Researcher: The target is a bacterial STAS/SEC14 domain-containing protein.

Target sequence: MPTINIEADVPIDVLVKAVEQLRGAELRQFTAQVLALNAKRMAPSVTQEEAALLLRINNPLPANVQRRFDELIVKRDAETLDDEEHAELLRLTQQVEAFDVARLEALAKLASLRGVILSDLMRQLEIRPFADARG

Starting minibinder: MKEFEKKLFEVFKEFLEFIRTEFGEKSPALAQYAYILVTKMLIEAIDNGESSEEFAEKVLKELEKLL

Co-folded model of the target and the binder:
């Protein structure tokens, strides 16, 4: 089955209008991805491997996962979680932990490629050692 | 990624599961504290080139204080 490729120019005003509909965590995620792309273009010595690691490091949790996790944390702190919500919070906590581990692995790989100490790299990238969304 | 770092991450994942199962339902605040503490210890272990055995011993000592 043949594929048809359609190339279209999208005016930047249309893109800006779409971005204006993003809020909170979604806008932050988009901004991080745009900054990573710009850094790749401005640093021609950056290898494809380093660029991929930077994209992984700057890719936050999906916005819906982040919102639900934050909502359940508020309920936990207010002691209003029911049993189903408690189980859901445990599952989301496992997802957040897996995401944090993957991000730390990418940071360790990038630190090795650049020949720098992991803690210094995290400071340079303004990355905290623990996720703010968890407390 | 260096071989010693892979072993550190393997041990780290085991401690995350331990913290979640032993602390998470009974004391979420304590589980969060332990998670942050062990994460900082992992970063130091990577920076210092610690063996996974040395890292595990240090983490066990710190977690035992929380029990």
């Amino acid at each position: 089955m043949p594929t048809i490729n359609i190339e279209a120019d999208v005016p930047i005003d249309v893109l800006v209008k779409a971005v204006e509909q993003l809020r909170g965590a979604e806008l932050r995620q988009f901004t991080a991805q745009v900054l990573a792309l710009n850094a790749k273009r401005m640093a021609p010595s950056v290898t494809q491997e380093e660029a991929a690691l930077l994209l992984r490091i700057n890719n936050p949790l999906p916005a819906n996962v982040q919102r639900r996790f934050d909502e359940l944390i508020v309920k936990r702190d207010a002691e209003t979680l029911d049993d189903e919500e408690h189980a859901e919070l445990l599952r989301l906590t496992q997802q957040v932990e897996a995401f944090d581990v993957a991000r730390l692995e990418a940071l360790a790989k990038l630190a090795s490629l650049r020949g720098v100490i992991l803690s210094d790299l995290m400071r340079q990238l303004e990355i905290r050692p623990f996720a703010d969304a968890r407390g | 990624m260096k071989e010693f770092e892979k072993k550190l991450f393997e041990v780290f994942k085991e401690f995350l599961e331990f913290i979640r199962t032993e602390f998470g339902e009974k004391s979420p605040a304590l589980a969060q504290y332990a998670y942050i503490l062990v994460t900082k210890m992992l970063i130091e272990a990577i920076d210092n080139g610690e063996s996974s055995e040395e890292f595990a011993e240090k983490v066990l000592k710190e977690l035992e204080k929380l029990l």

All structures and effects here are computed predictions, and real binding may differ.

What does changing the binder's E to K at position 25 do?

Modeller: The mutant is predicted to bind much more tightly and becomes the baseline. E25, in a loop, lay against target H86 and L90, while K25 has no steady partner. Contacts don't explain the gain, though the reversed charge may suit the target's acidic residues.

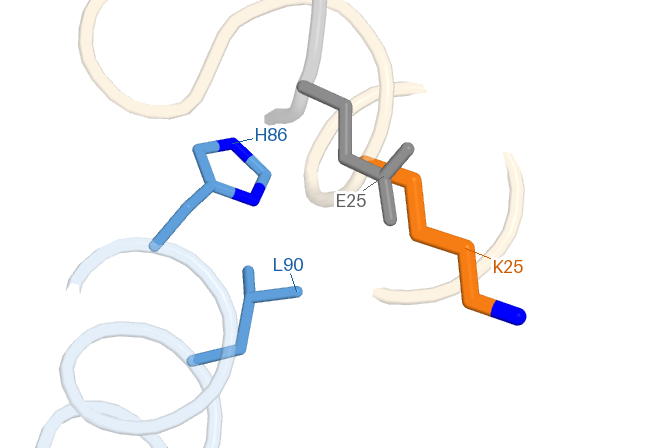
E to K at position 25 by target H86 and L90, with the old side chain gray, the new orange and target residues blue. Dashes in these pictures mark polar contacts in a single prediction; only those that persist from model to model count as bonds in the text.

Researcher: What about K to Y at position 2 with F to K at position 9?

Modeller: Predicted binding is far weaker, with no reliable placement of the binder. K2 only grazed target S112, but F9, in the first helix, rested on target L104, E105 and A108. Putting a charge on that largely nonpolar patch is the likelier cause.

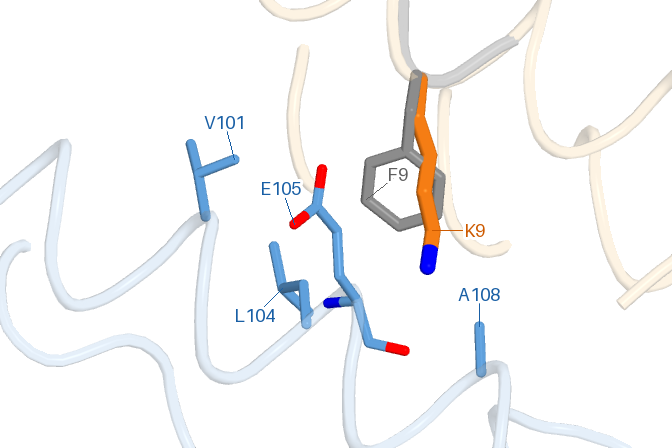
F to K at position 9, overlaid on the baseline pose, with target L104, E105 and A108.

Researcher: And A to S at position 31?

Modeller: Predicted binding is about the same, so A31 stays. Serine adds a hydrogen bond from the second helix to target R134, perhaps only replacing one with water.

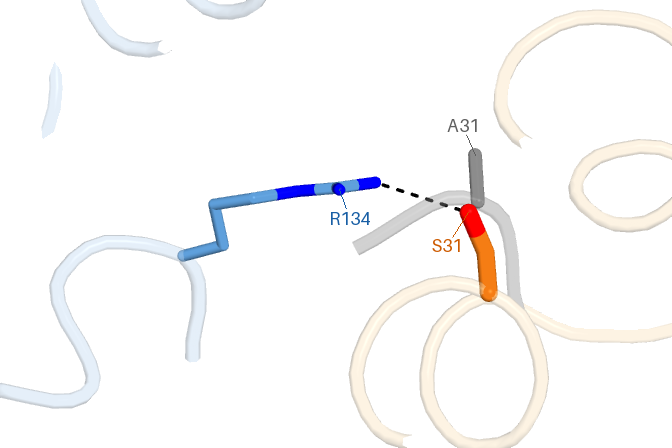
A to S at position 31 beside target R134.

Researcher: How about P to Y at position 28 and D to I at position 47?

Modeller: This mutant is predicted to bind much more weakly, and its pose is uncertain. P28 sat against target R76. D47 touched target I117 and hydrogen-bonded to S119 and the backbone of L118 and S119. Isoleucine's side chain cannot make those bonds, though either change could be responsible.

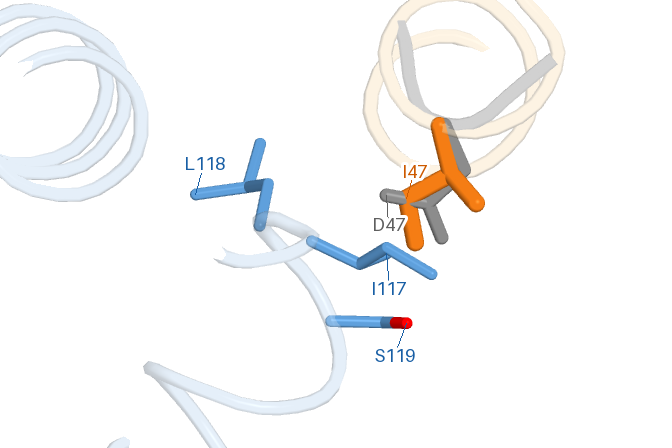
D to I at position 47, overlaid on the baseline pose, with target I117, L118 and S119.

Researcher: Suppose we change Y to K at position 35, I to E at position 36 and K to L at position 40?

Modeller: Much weaker binding is predicted, without a dependable pose. Y35 lay against target E97 and hydrogen-bonded to D100, whereas I36 only brushed target D132 and K40 had no steady partner. Losing the tyrosine seems the likeliest cost.

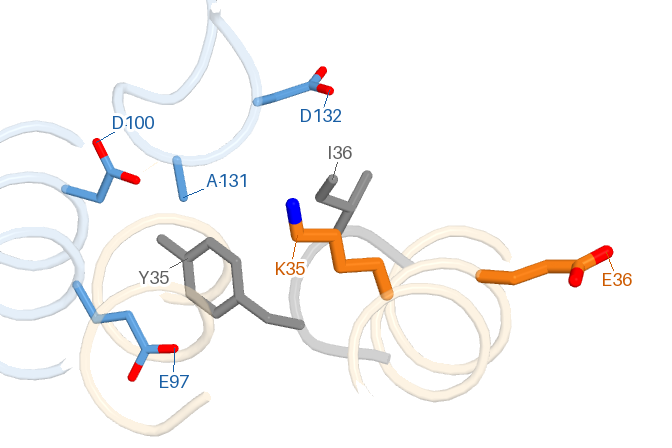
Y to K at position 35 and I to E at position 36, overlaid on the baseline pose, with target E97, D100 and D132.

Researcher: What follows from K to D at position 13 and R to E at position 20?

Modeller: The pair is predicted to bind far more weakly, with no clear docking position. Binder K13 and R20 formed salt bridges with target E105 and E97, and touched V101 and Q94, respectively. Acids there would probably turn both attractions into repulsions.

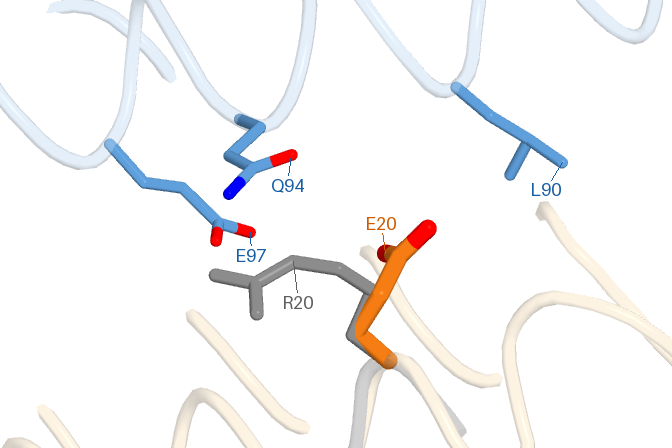
R to E at position 20, overlaid on the baseline pose, with target Q94 and E97.

Researcher: And L to V at position 16, R to F at position 20 and K to L at position 25?

Modeller: Predicted binding weakens sharply, and the pose is unreliable. L16 hardly reached target V101. Phenylalanine cannot replace R20's salt bridge to target E97, and leucine removes the charge at 25, so either may contribute.

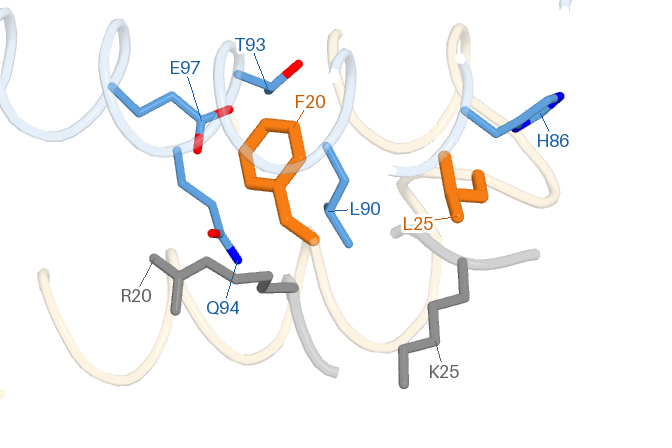
R to F at position 20 and K to L at position 25, with target H86, L90 and E97.

Researcher: What about M to E at position 1 with K to Q at position 25?

Modeller: The mutant is expected to bind much more weakly. Position 1 loses its contact with target K109, Q25 skims target H86 and L90, and binder I36 gains target A131. These small shifts explain little, though losing K25's charge may matter.

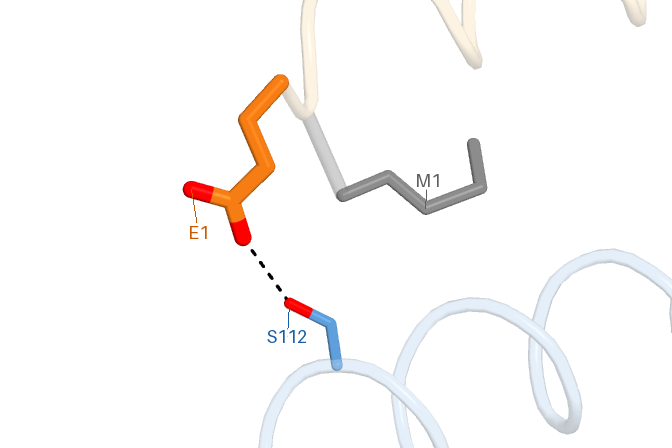
M to E at position 1 near target S112, with the earlier binder overlaid on the new pose.

Researcher: And E to K at position 14 with I to E at position 36?

Modeller: Tighter binding is predicted, and both changes enter the baseline. Neither residue at 14 has a steady target contact. Where I36 grazed target D132, E36 lies against F130, and binder R20 gains packing on target E97. I can't divide the credit, but glutamate at 36 is evidently tolerated.

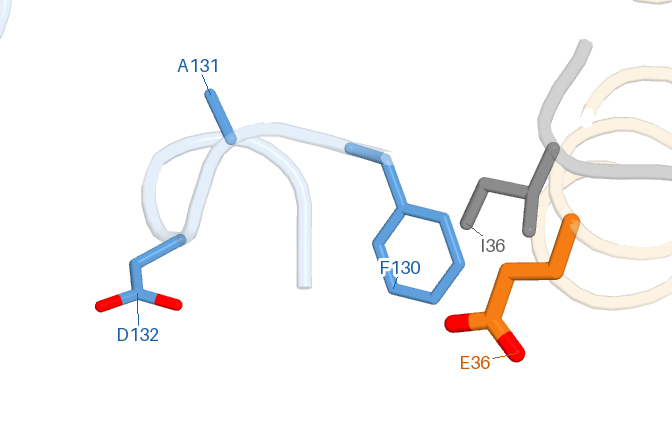
I to E at position 36 with target F130, A131 and D132.

Researcher: What does Q to H at position 32 do?

Modeller: It is predicted to bind more weakly. Q32 hydrogen-bonded to target R134, while histidine merely brushes D132 and R134. The stiffer ring probably cannot place a bonding atom where glutamine does.

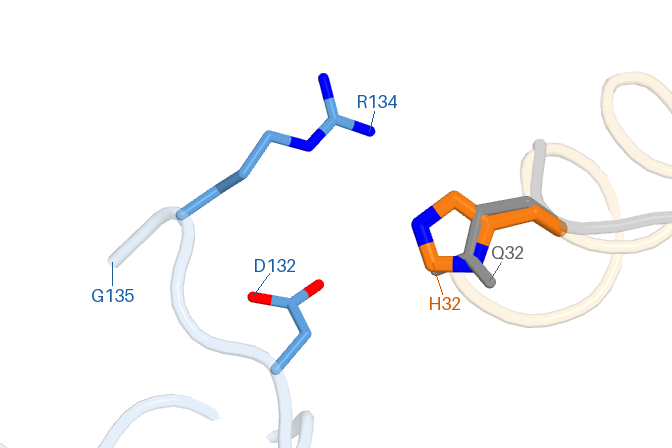
Q to H at position 32 with target D132 and R134.

Researcher: How about R to E at position 20, L to V at position 42 and I to V at position 46?

Modeller: Far weaker binding is predicted. R20 spanned target L90, T93, Q94 and E97. E20 keeps only T93 and Q94 and brings a like charge near E97, the probable cause. The valines preserve the old contacts, 42 faintly with target L104 and 46 with L118. New contacts from binder K25 to target H86 and Y35 to E97 don't compensate.

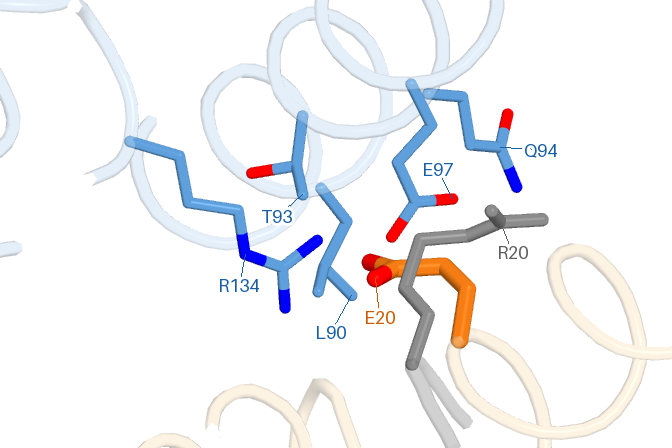
R to E at position 20 with target L90, T93, Q94 and E97.

Researcher: And F to Y at position 9, R to F at position 20 and E to Q at position 36?

Modeller: This mutant is predicted to bind much more weakly, with no trustworthy pose. It again removes the salt bridge to target E97, while adding a hydroxyl near target L104 and neutralizing the side chain on F130. Their separate effects are unknown.

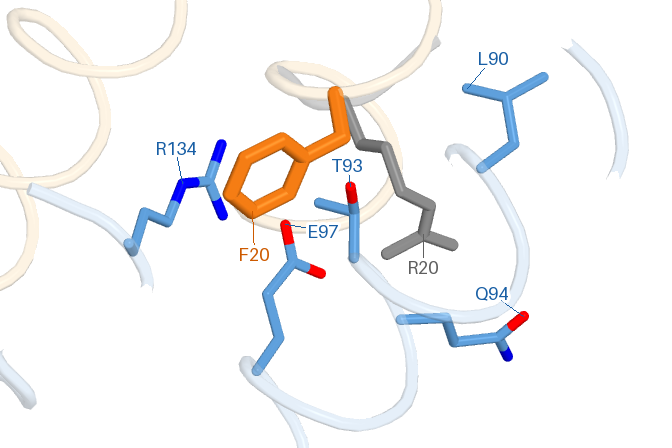
R to F at position 20, overlaid on the baseline pose, with target L90, Q94 and E97.

Researcher: What about Q to Y at position 32?

Modeller: Predicted binding is weaker. Tyrosine rests against target R134 but loses glutamine's hydrogen bond. As with histidine, a ring seems a poor substitute for the flexible amide.

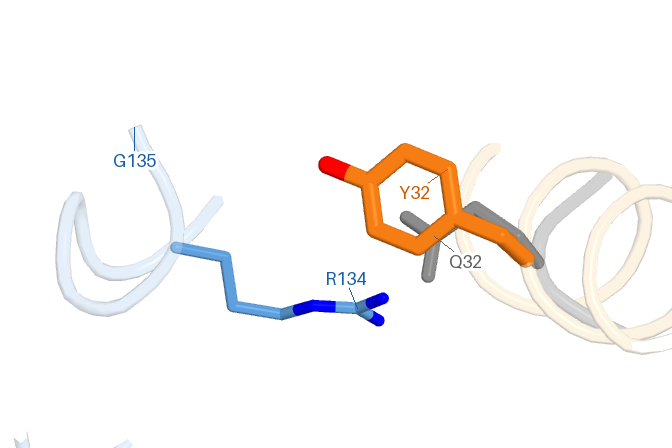
Q to Y at position 32 with target R134 and G135.

Researcher: And K to L at position 13 with Q to E at position 32?

Modeller: Together they are predicted to bind more weakly. L13 still touches target V101 but cannot pair with E105. E32 trades the hydrogen bond to target R134 for a salt bridge with R76. Binder L16 and R20 lose packing on target E97, while Y35 gains it. The new salt bridge apparently doesn't cover the losses.

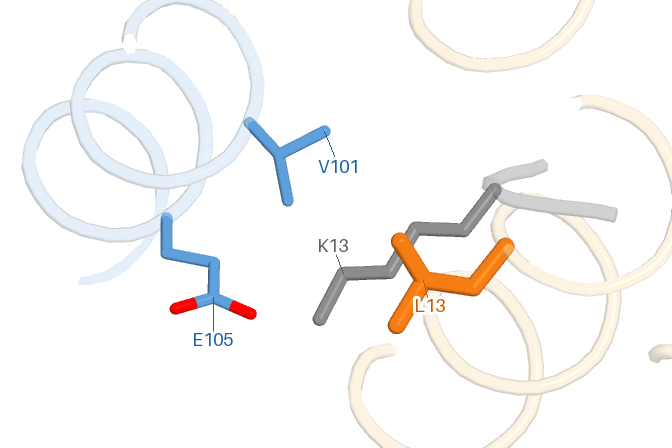
K to L at position 13 with target V101 and E105.

Researcher: What happens with G to S at position 24, S to P at position 27 and A to S at position 31?

Modeller: The mutant is predicted to bind more tightly, and all three join the baseline. None of the old residues had a steady partner. Now target R76 hydrogen-bonds to S31 and the backbone of binder F23, S24 and K26. P27 grazes R76, and binder P28 gains target D77. Serine and proline may stiffen the loop around the arginine. S31 alone made no difference earlier, so the loop changes probably matter.

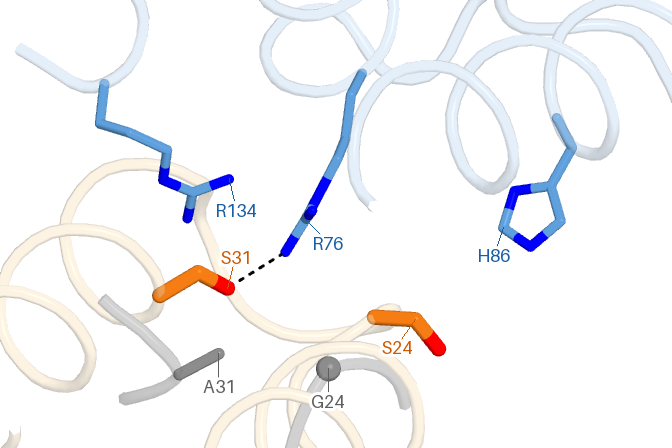
G to S at position 24 and A to S at position 31, with target R76, H86 and R134.

Researcher: How about E to I at position 36 and I to W at position 43?

Modeller: Much weaker binding is predicted, and the placement is uncertain. E36 lay on target F130, and I43 nestled among target L118, S119, M122 and P129. Earlier baselines tolerated I36, so tryptophan crowding that site is the likelier cause.

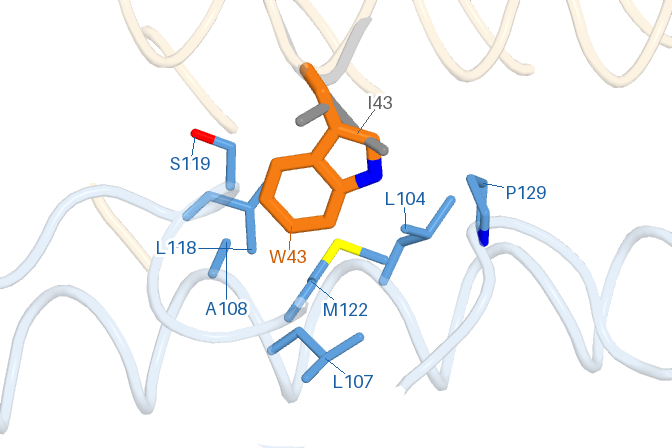
I to W at position 43, overlaid on the baseline pose, with target L118, S119, M122 and P129.

Researcher: And M to L at position 1, F to I at position 23 and P to V at position 27?

Modeller: It is predicted to bind more weakly. L1 keeps methionine's contacts with target E105 and K109. However, binder positions 23, 26, 27 and 28 all lose target R76, and P28 also loses D77, suggesting that the loop has shifted.

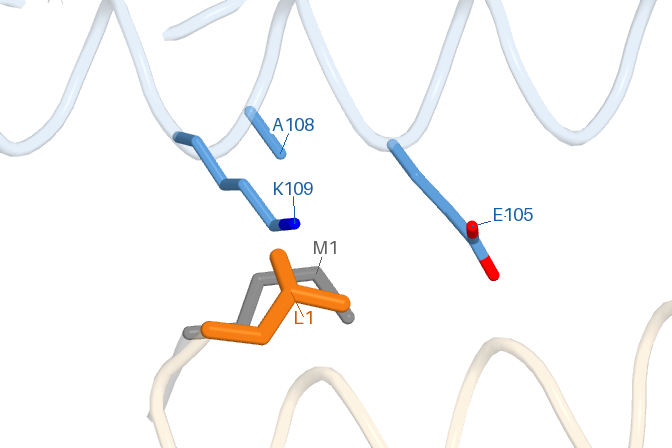
M to L at position 1 with target E105 and K109.

Researcher: What about S to E at position 24 with T to A at position 39?

Modeller: Weaker binding is predicted. A39 still touches target F130, as threonine did. E24 only skims target H86, the backbone bonds from binder 23, 24 and 26 to target R76 disappear, and R20 loses packing on target E97. That points toward the loop change, without isolating it.

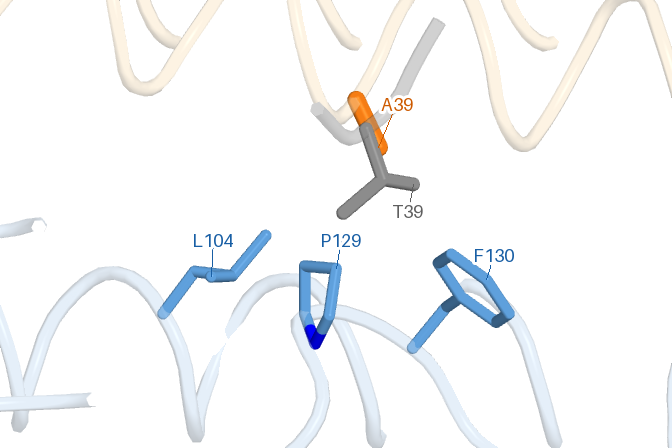
T to A at position 39 with target P129 and F130.

Researcher: Which design is best overall?

Modeller: The baseline carrying K14, S24, K25, P27, S31 and E36. It is predicted to bind much more tightly than the start, with a confidently modelled interface.

Final sequence: MKEFEKKLFEVFKKFLEFIRTEFSKKPPALSQYAYELVTKMLIEAIDNGESSEEFAEKVLKELEKLL

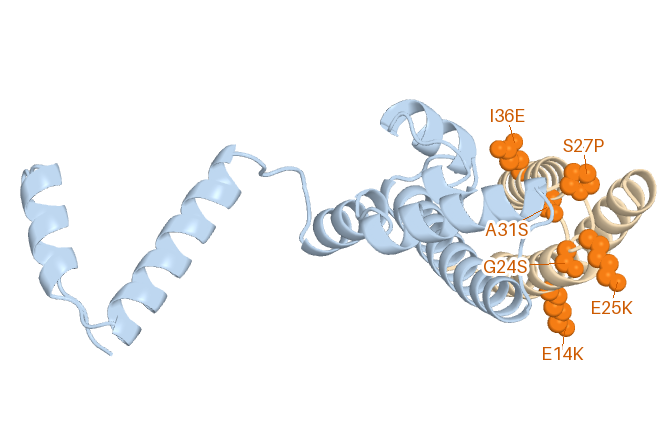
The final complex, with the target pale blue, the binder pale orange and changed side chains as orange spheres.

Researcher: What does this target want from a binder?

Modeller: On the binder's first helix, the predictions favor nonpolar F9 and F12 against target L104 and V101, and positive K13 and R20 opposite target E105 and E97. In the loop, they favor lysine at 25 and a shape, here with S24 and P27, that offers backbone bonds to target R76, supported by P28 and S31.

On the second helix, they favor Q32 bonding to target R134, with Y35, E36 and T39 against target F130. Moderately sized nonpolar I43 and I46 cover target L118, and D47 bonds to the target backbone at L118 and S119.

They disfavor rings at 32 and, judging only from combined changes, charge at 9, loss of the positive charge at 13 or 20, bulk at 43, a nonpolar residue at 47 and anything that draws the loop away from target R76.